# Fitting a nanobody to the helices of a thioredoxin family protein

The binder covers a largely helical surface of a thioredoxin family protein from Microbacteriaceae, where leucines and alanines lie among polar and charged side chains. All structures and binding outcomes described here are computed, not measured.

Target: MTRDLTPVPTVEVLHIDECPGWRLAAAGVRLALSNLGRDDVPVGEVLISSADEAAVTAFAGSPTILVNGVDLFPSDGRTADLACRVYRSATGLAPSPGAEQIESALRARL

Starting nanobody: EVQLVESGGGLVQPGGSLRLSCAASGRTSSIDILGWFRQAPGQEREFVALIVVEPGLTDYSDSAKGRFTISRDNAKNTVYLQMNSLKPEDTGVYFCAANLSTYGGLNYWGQGTQVTVSS

Predicted starting complex, target first:
């Protein structure tokens, strides 16, 4: 018999200073968690300062949103490049996933 | 502590406009994010719009884009939701909510203001 000992999941927003879209991603995560009744889920905002740091994480460009270390929006894979990430939105390309997209993805993952 | 109070709701015909206000009081300098949500009877609460206070970044739900605008008046500690081209499906109670910069989710919620769009 397996026990459900799953700890509360964690969400991390990996970012670099040059890509300010991460602030929208962090906001979207926090709004989504509250709307899903998951204020118990901690949110980390993690600055990636070097290619070496990027290489040891699941970083895929700024911002990258991880749930228990797994990318919420799987894409073309990890990168050590300190670069801005582009997300598709209803109106085109954006520097961050929208809050509606984030909530939908978190609902499936949490 | 932060207190949020919504106002500006009412009855309006389809195609009309309303401007909602979310007035914040208390330790307002700690607010990092404000959001607008809405809930119709029998429906789940849904995201409408958000603003990141610094540097003033905004985002909208698909249903709000092009019709609604969130803005902030720093001097009044007030966030607005300008709603244009209103439709019956916009009917509901509109809530503002805010996060303090050191907390995870949204810690403070207003009581809501009713918006009714009907002919």
């Amino acid at each position: 018999m397996t026990r459900d000992l799953t700890p509360v999941p964690t969400v991390e927003v990996l970012h670099i200073d040059e890509c300010p879209g991460w602030r929208l991603a962090a906001a979207g995560v926090r709004l989504a968690l509250s709307n899903l009744g998951r204020d118990d889920v901690p949110v980390g905002e993690v600055l990636i300062s070097s290619a070496d740091e990027a290489a040891v994480t699941a970083f895929a460009g700024s911002p990258t949103i991880l749930v228990n270390g797994v990318d919420l929006f799987p894409s073309d894979g990890r990168t050590a490049d300190l670069a801005c990430r582009v997300y598709r939105s209803a109106t085109g390309l954006a520097p961050s996933p929208g809050a509606e997209q984030i909530e939908s993805a978190l609902r499936a993952r949490l | 502590e932060v207190q949020l109070v919504e106002s500006g709701g009412g009855l309006v015909q389809p195609g009309g406009s309303l401007r909602l206000s979310c007035a914040a009081s208390g330790r307002t300098s700690s607010i990092d994010i404000l959001g607008w949500f809405r809930q119709a009877p029998g429906q789940e609460r849904e995201f409408v719009a958000l603003i990141v206070v610094e540097p003033g970044l905004t985002d909208y739900s698909d249903s709000a884009k092009g019709r609604f605008t969130i803005s902030r008046d720093n001097a009044k500690n007030t966030v607005y939701l300008q709603m244009n081209s209103l439709k019956p499906e916009d009917t509901g109670v509109y809530f503002c909510a805010a996060n303090l910069s050191t907390y995870g989710g949204l810690n403070y919620w207003g009581q809501g203001t009713q918006v009714t769009v009907s002919s």

Numbering is sequential along each chain, not by an antibody scheme. All substitutions are in the binder, and each variant is made from and compared with the baseline, the best design so far.

## N99V

Binder N99, in CDR3, only grazes target R30. Against the target, the N99V variant is predicted to perform better than the starting design, and it becomes the baseline. Valine packs against target R30 and L31, and binder N107 and W109 gain hydrogen bonds to target D39 and S34, respectively, though some other contacts lapse. The added nonpolar contact may help in this setting.

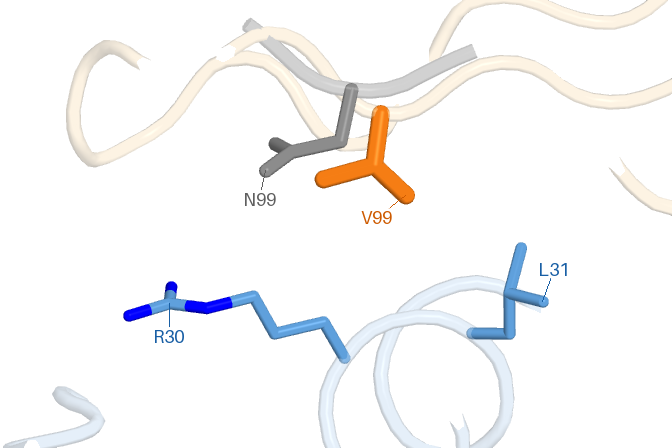
N99V beside target R30 and L31, with the old side chain gray, the new orange and target residues blue. These views use one predicted model apiece and draw its polar contacts as dashes; a bond that most other predictions lack is treated as absent in the text.

## I33Y

Binder I33, in CDR1, rests on target A27 and L31. According to the prediction, the I33Y variant binds far worse than the baseline. Tyrosine meets target A27 and R30 but leaves L31, and the binder shifts, suggesting that the ring is too large here.

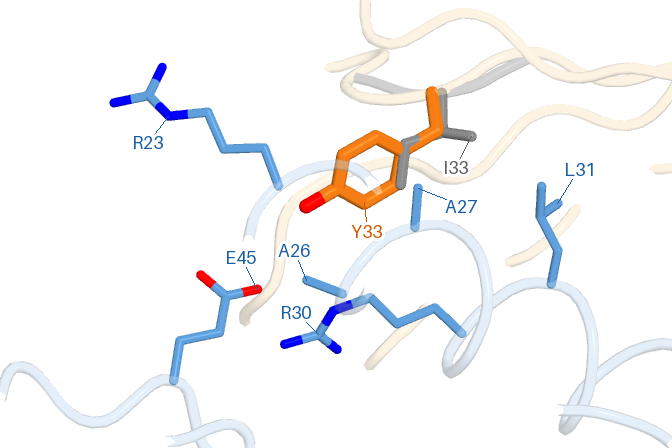
I33Y with target A27, R30 and L31.

## S101D, L106V and N107T

In CDR3, binder N107 hydrogen-bonds to target D39, while S101 and L106 make no lasting contact. With these substitutions in place, the modelled binder falls far short of the baseline. No reliable binding arrangement emerges, leaving the cause unresolved.

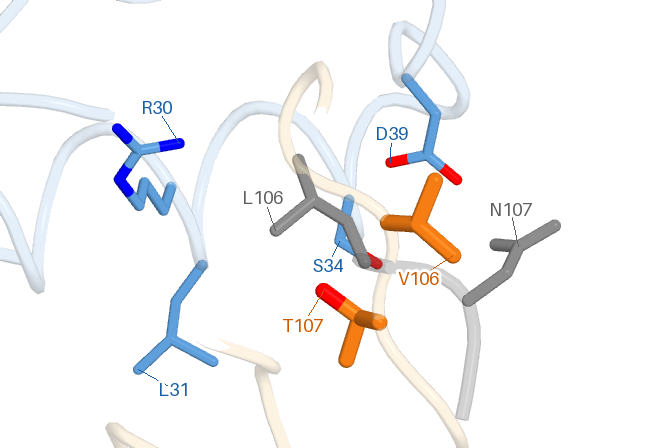
L106V and N107T overlaid on the baseline pose, near target S34 and D39.

## I33N, L57R and V99I

Binder I33 touches target A27 and L31, L57 in CDR2 touches target R23 and L24, and V99 touches target R30 and L31. The variant's predicted affinity drops sharply. Its placement is uncertain, but putting polar and charged groups into two nonpolar contacts is a plausible cost.

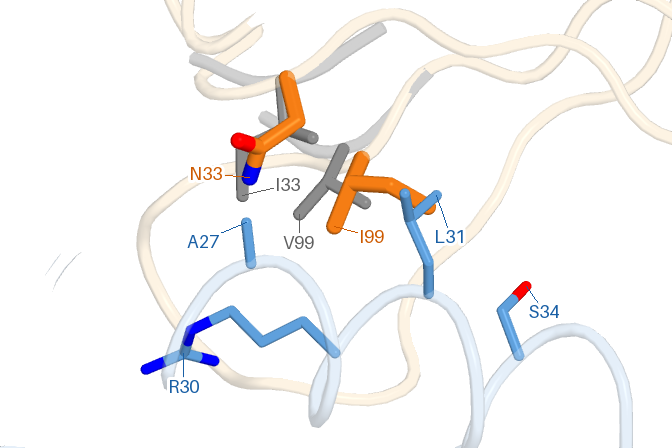
I33N and V99I overlaid on the baseline pose, near target A27, R30 and L31.

## L50F, T58S and Y103L

In CDR2, binder L50 lies against target A27 and L31 and T58 brushes target L24; Y103 in CDR3 has no steady partner. Relative to the baseline, these substitutions greatly lower computed affinity. The model cannot place the binder confidently. Phenylalanine may crowd the helix, though its effect is not isolated.

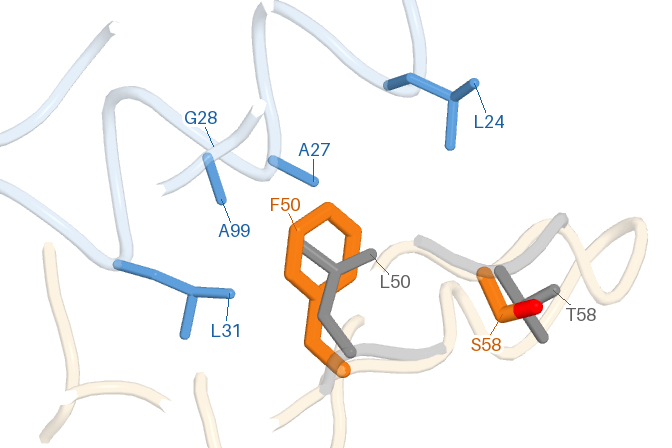
L50F and T58S with target L24, A27 and L31.

## D32E, G56V and G104R

Binder D32, G56 and G104, one in each CDR, have no persistent contact with the target. All told, the variant is predicted to bind more strongly, and all three substitutions carry forward. Binder R104 just reaches target R30, while E32 and V56 still lack partners, so the contacts do not explain the gain.

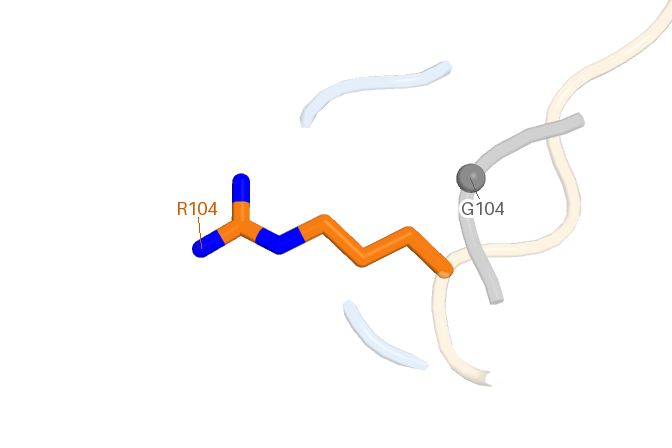
G104R, with no target residue close enough to be drawn.

## I33V

Binder I33 still sits on target A27 and L31. Against the target, the I33V variant is expected to perform on par with the baseline, which stays unchanged. Valine keeps both contacts, so isoleucine's extra carbon seems dispensable.

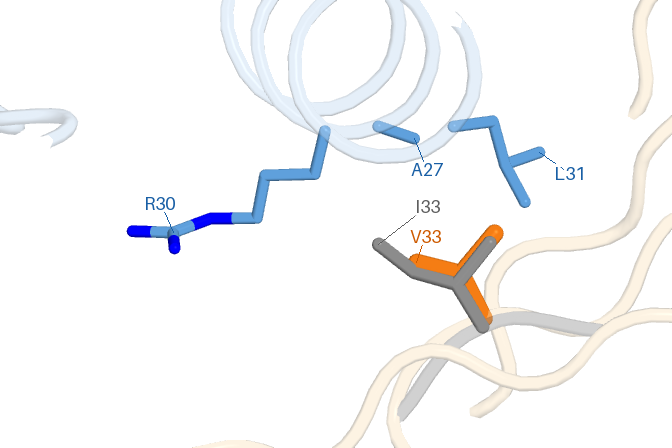
I33V with target A27, R30 and L31.

## I33V, G105L and N107L

Binder I33 contacts target A27 and L31, G105 has no steady partner, and N107 hydrogen-bonds to target S34 and D39. According to the prediction, this variant binds far worse than the baseline. No dependable pose is found. Since I33V alone is tolerated, suspicion falls on the leucines, which restrict a flexible glycine position and remove a polar side chain.

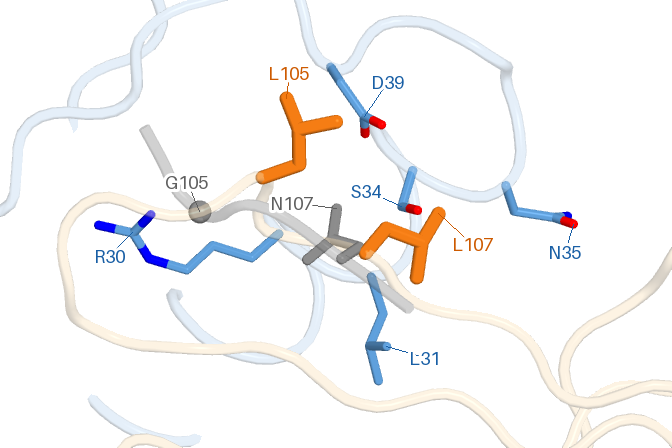
G105L and N107L overlaid on the baseline pose, near target S34, N35 and D39.

## T58D, D59G and G105E

Binder T58 grazes target L24, D59 in CDR2 hydrogen-bonds to the backbone of target A99, and G105 makes no lasting contact. With these substitutions, the modelled binder underperforms the baseline by a wide margin. Its position is unresolved. Glycine cannot supply aspartate's side-chain hydrogen bond, which is one possible cause.

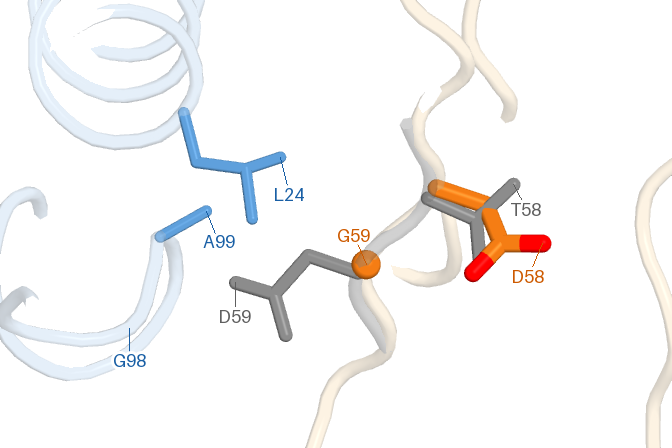
T58D and D59G overlaid on the baseline pose, near target L24, G98 and A99.

## G35P

Binder G35, at the end of CDR1, lightly touches target L31. The G35P variant's computed affinity decreases steeply. The model finds no convincing fit. Proline adds bulk and removes a backbone hydrogen-bond donor, so it may disturb the nanobody's own strand as well as the interface.

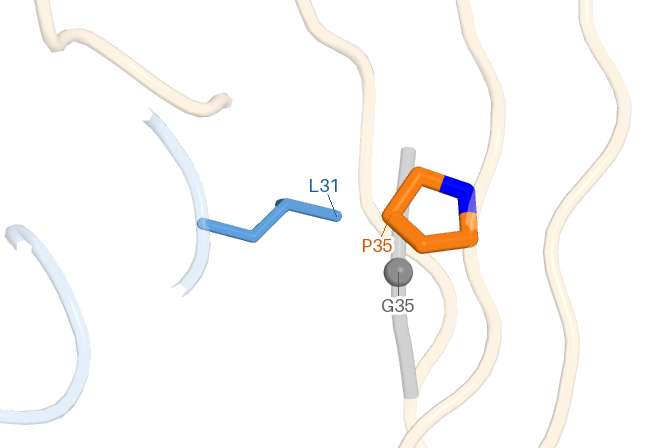
G35P beside target L31.

## I33L, L50Y and L57I

Binder I33 and L50 share target A27 and L31, and L57 rests on target L24. Compared with the baseline, these substitutions markedly lower predicted affinity. No trustworthy pose results. An aromatic ring at binder position 50 is again suspect, although the reshaped aliphatic side chains could contribute.

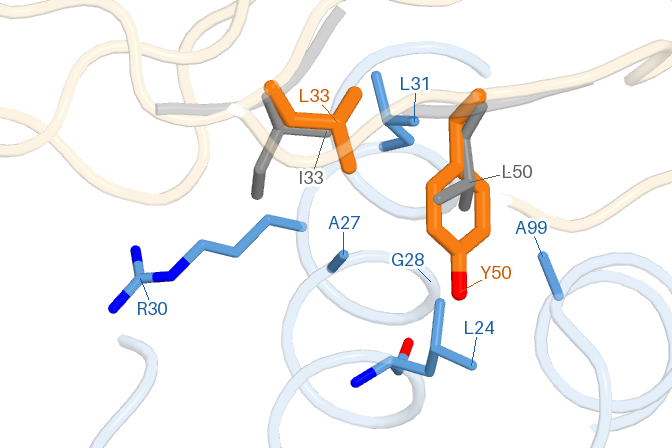
I33L and L50Y overlaid on the baseline pose, near target A27, G28 and L31.

## G35A, L57S and A97F

Binder G35 and A97, the latter at the base of CDR3, skim target L31, while L57 meets target L24. All told, the variant is expected to bind much more weakly. Binder S57 still reaches target L24, and A35 and F97 both press on target L31. However, the pose shifts and binder V99 loses target R30 and L31, suggesting that added bulk displaces existing packing.

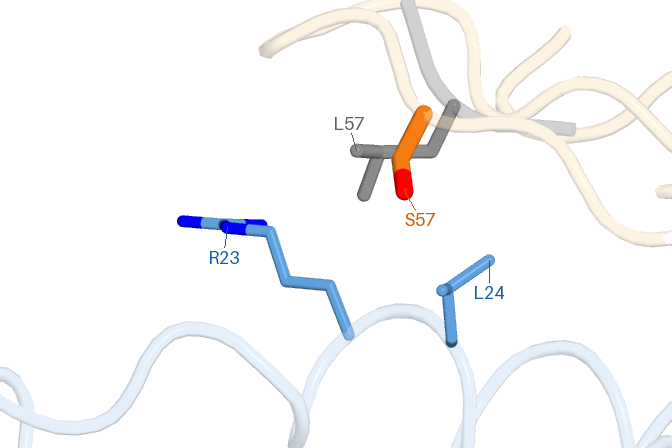
L57S with target R23 and L24.

## P55W, L57V and Y103K

Binder P55 in CDR2 contacts target R23, L57 contacts target L24, and Y103 brushes target R30 and V43. Against the target, this variant is predicted to perform far worse than the baseline. Binder W55 and V57 keep their partners, but K103 has none. The binder shifts, and its N107 loses the hydrogen bond to target D39. Reshaping CDR2 may unseat the opposite edge of the interface.

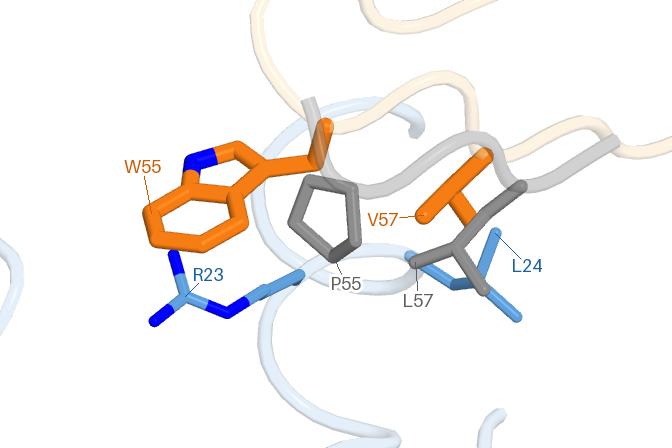
P55W and L57V with target R23 and L24.

## I33V, Y103P and N107T

Binder I33 packs against target A27 and L31, Y103 grazes target R30 and V43, and N107 hydrogen-bonds to target S34 and D39. According to the prediction, this variant binds better and becomes the baseline. Binder V33 keeps its contacts, P103 has no steady partner, and T107 lies against target S34 without the hydrogen bonds, which thus appear inessential. The contacts do not account for the gain; proline might stiffen CDR3, but it is not tested alone.

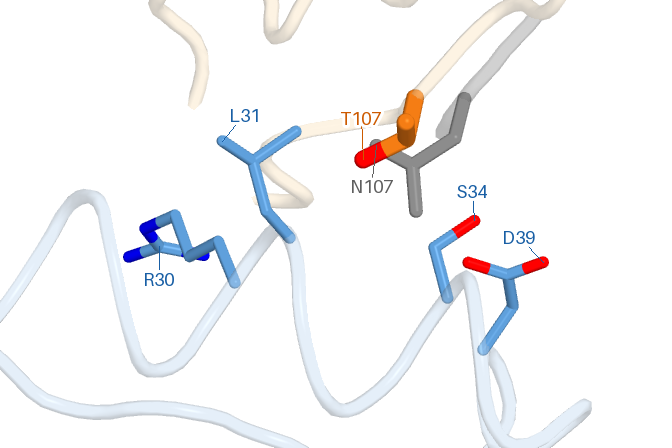
N107T overlooking target R30, L31, S34 and D39.

## V33F, L57S and R104L

Binder V33 touches target A27 and L31, L57 touches target L24, and R104 skims target R30. With these substitutions, the modelled binder trails far behind the baseline. It docks differently, with its F33 on target L93, its L104 against target S75 and its S57 out of contact. As with tyrosine, a ring at binder position 33 may not fit the original site.

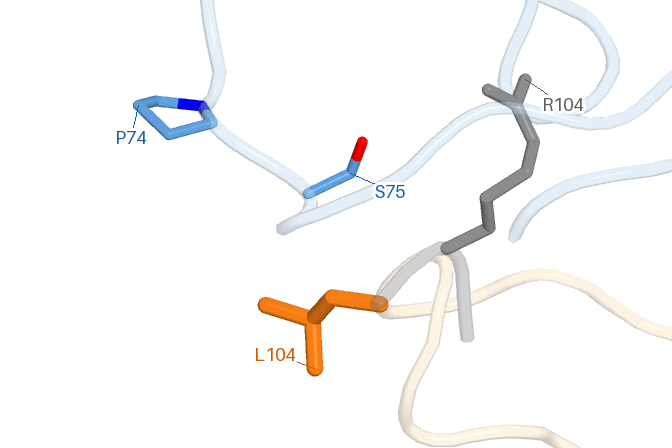
R104L near target P74 and S75, with the earlier binder laid onto the variant's pose.

## V56G, T102V and R104K

Binder V56 and T102 lack steady partners, and R104 grazes target R30. The variant's predicted affinity is roughly maintained, and the baseline stands. Binder K104 forms a salt bridge with target E45 but also lies against the like-charged target R30, and binder P55 loses target R23. These effects may cancel.

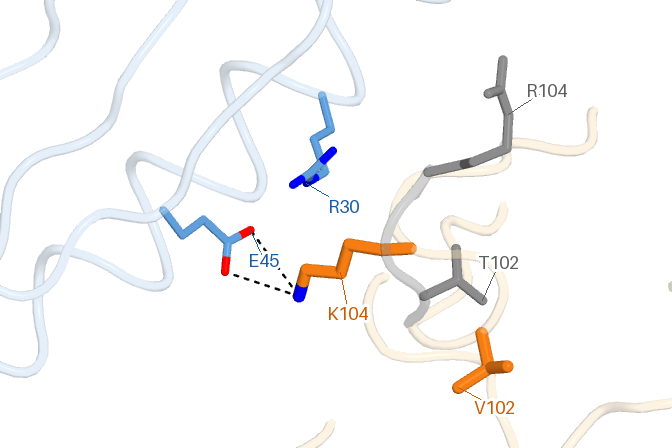
T102V and R104K with target R30 and E45.

## L50I, L57F and D59Y

Binder L50 covers target A27 and L31, L57 meets target L24, and D59 hydrogen-bonds to the backbone of target A99. Relative to the baseline, these substitutions sharply lower expected affinity. The binder cannot be placed reliably. Added aromatic bulk and loss of the aspartate are both plausible causes.

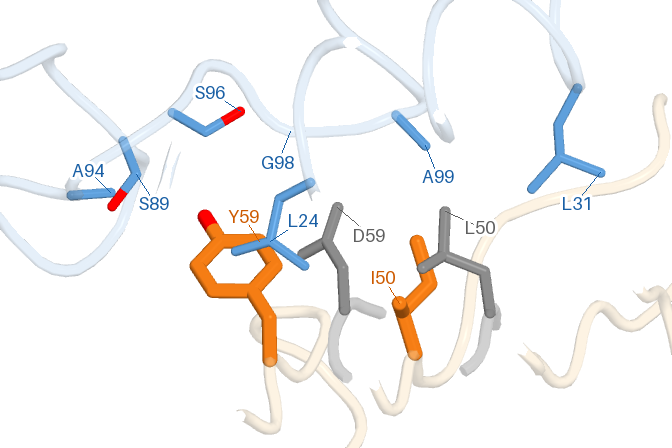
L50I and D59Y with target L24, L31 and A99.

## V99N, T102V and L106K

Binder V99 packs against target R30 and L31, while T102 and L106 make no lasting contact. All told, the variant is predicted to bind about as well as the baseline and is not adopted. Binder N99 keeps only target R30, and V102 and K106 find no partner. Valine's earlier advantage may depend on its surroundings, or the companion substitutions may compensate.

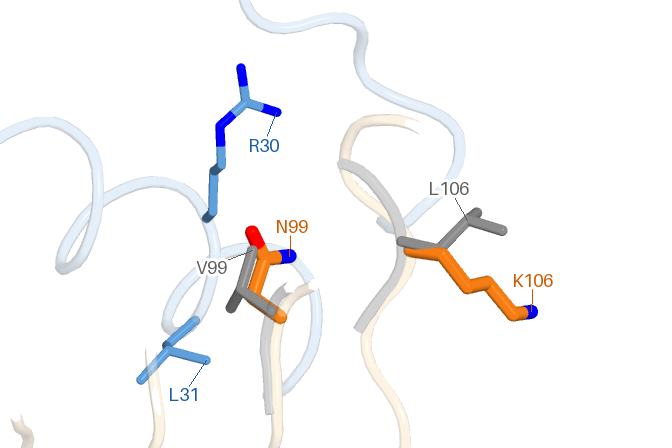
V99N and L106K with target R30 and L31.

## The resulting design

The best design carries D32E, I33V, G56V, N99V, Y103P, G104R and N107T. It has a confidently modelled interface and is predicted to bind far better than the starting nanobody.

Final sequence: EVQLVESGGGLVQPGGSLRLSCAASGRTSSIEVLGWFRQAPGQEREFVALIVVEPVLTDYSDSAKGRFTISRDNAKNTVYLQMNSLKPEDTGVYFCAAVLSTPRGLTYWGQGTQVTVSS

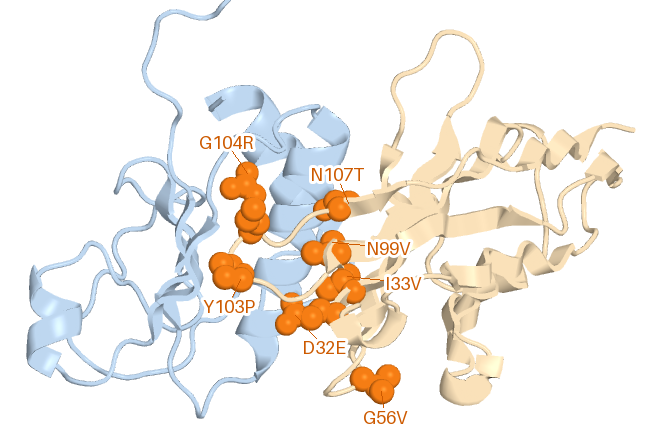
The final complex, with the target pale blue, the binder pale orange and side chains that differ from the start as orange spheres.

## What this target asks of a binder

The predictions favor compact nonpolar side chains over target A27 and L31: valine or isoleucine at binder position 33, leucine at 50 and, less strictly, valine at 99. Binder V52, P55 and L57 extend this cover to target R23 and L24. At the margins, the favored design hydrogen-bonds binder D59 to the backbone of target A99 and rests binder T107 on target S34.

The framework also carries the modelled interface, although it is never varied. Binder F37 packs against target L31 and N35, and binder F47 against target A99 and E100. Binder R45 and W109 hydrogen-bond to target N35 and S34, respectively, and binder E44 pairs with target R107.

The predictions most clearly disfavor tyrosine at binder position 33 and proline at 35, each tested alone. Evidence from combined substitutions also argues against rings at 50 and 97 and against replacing L57, D59 or G105. Extra contacts are not enough in themselves: the models favor side chains that fit the helix while leaving the binder's seating undisturbed.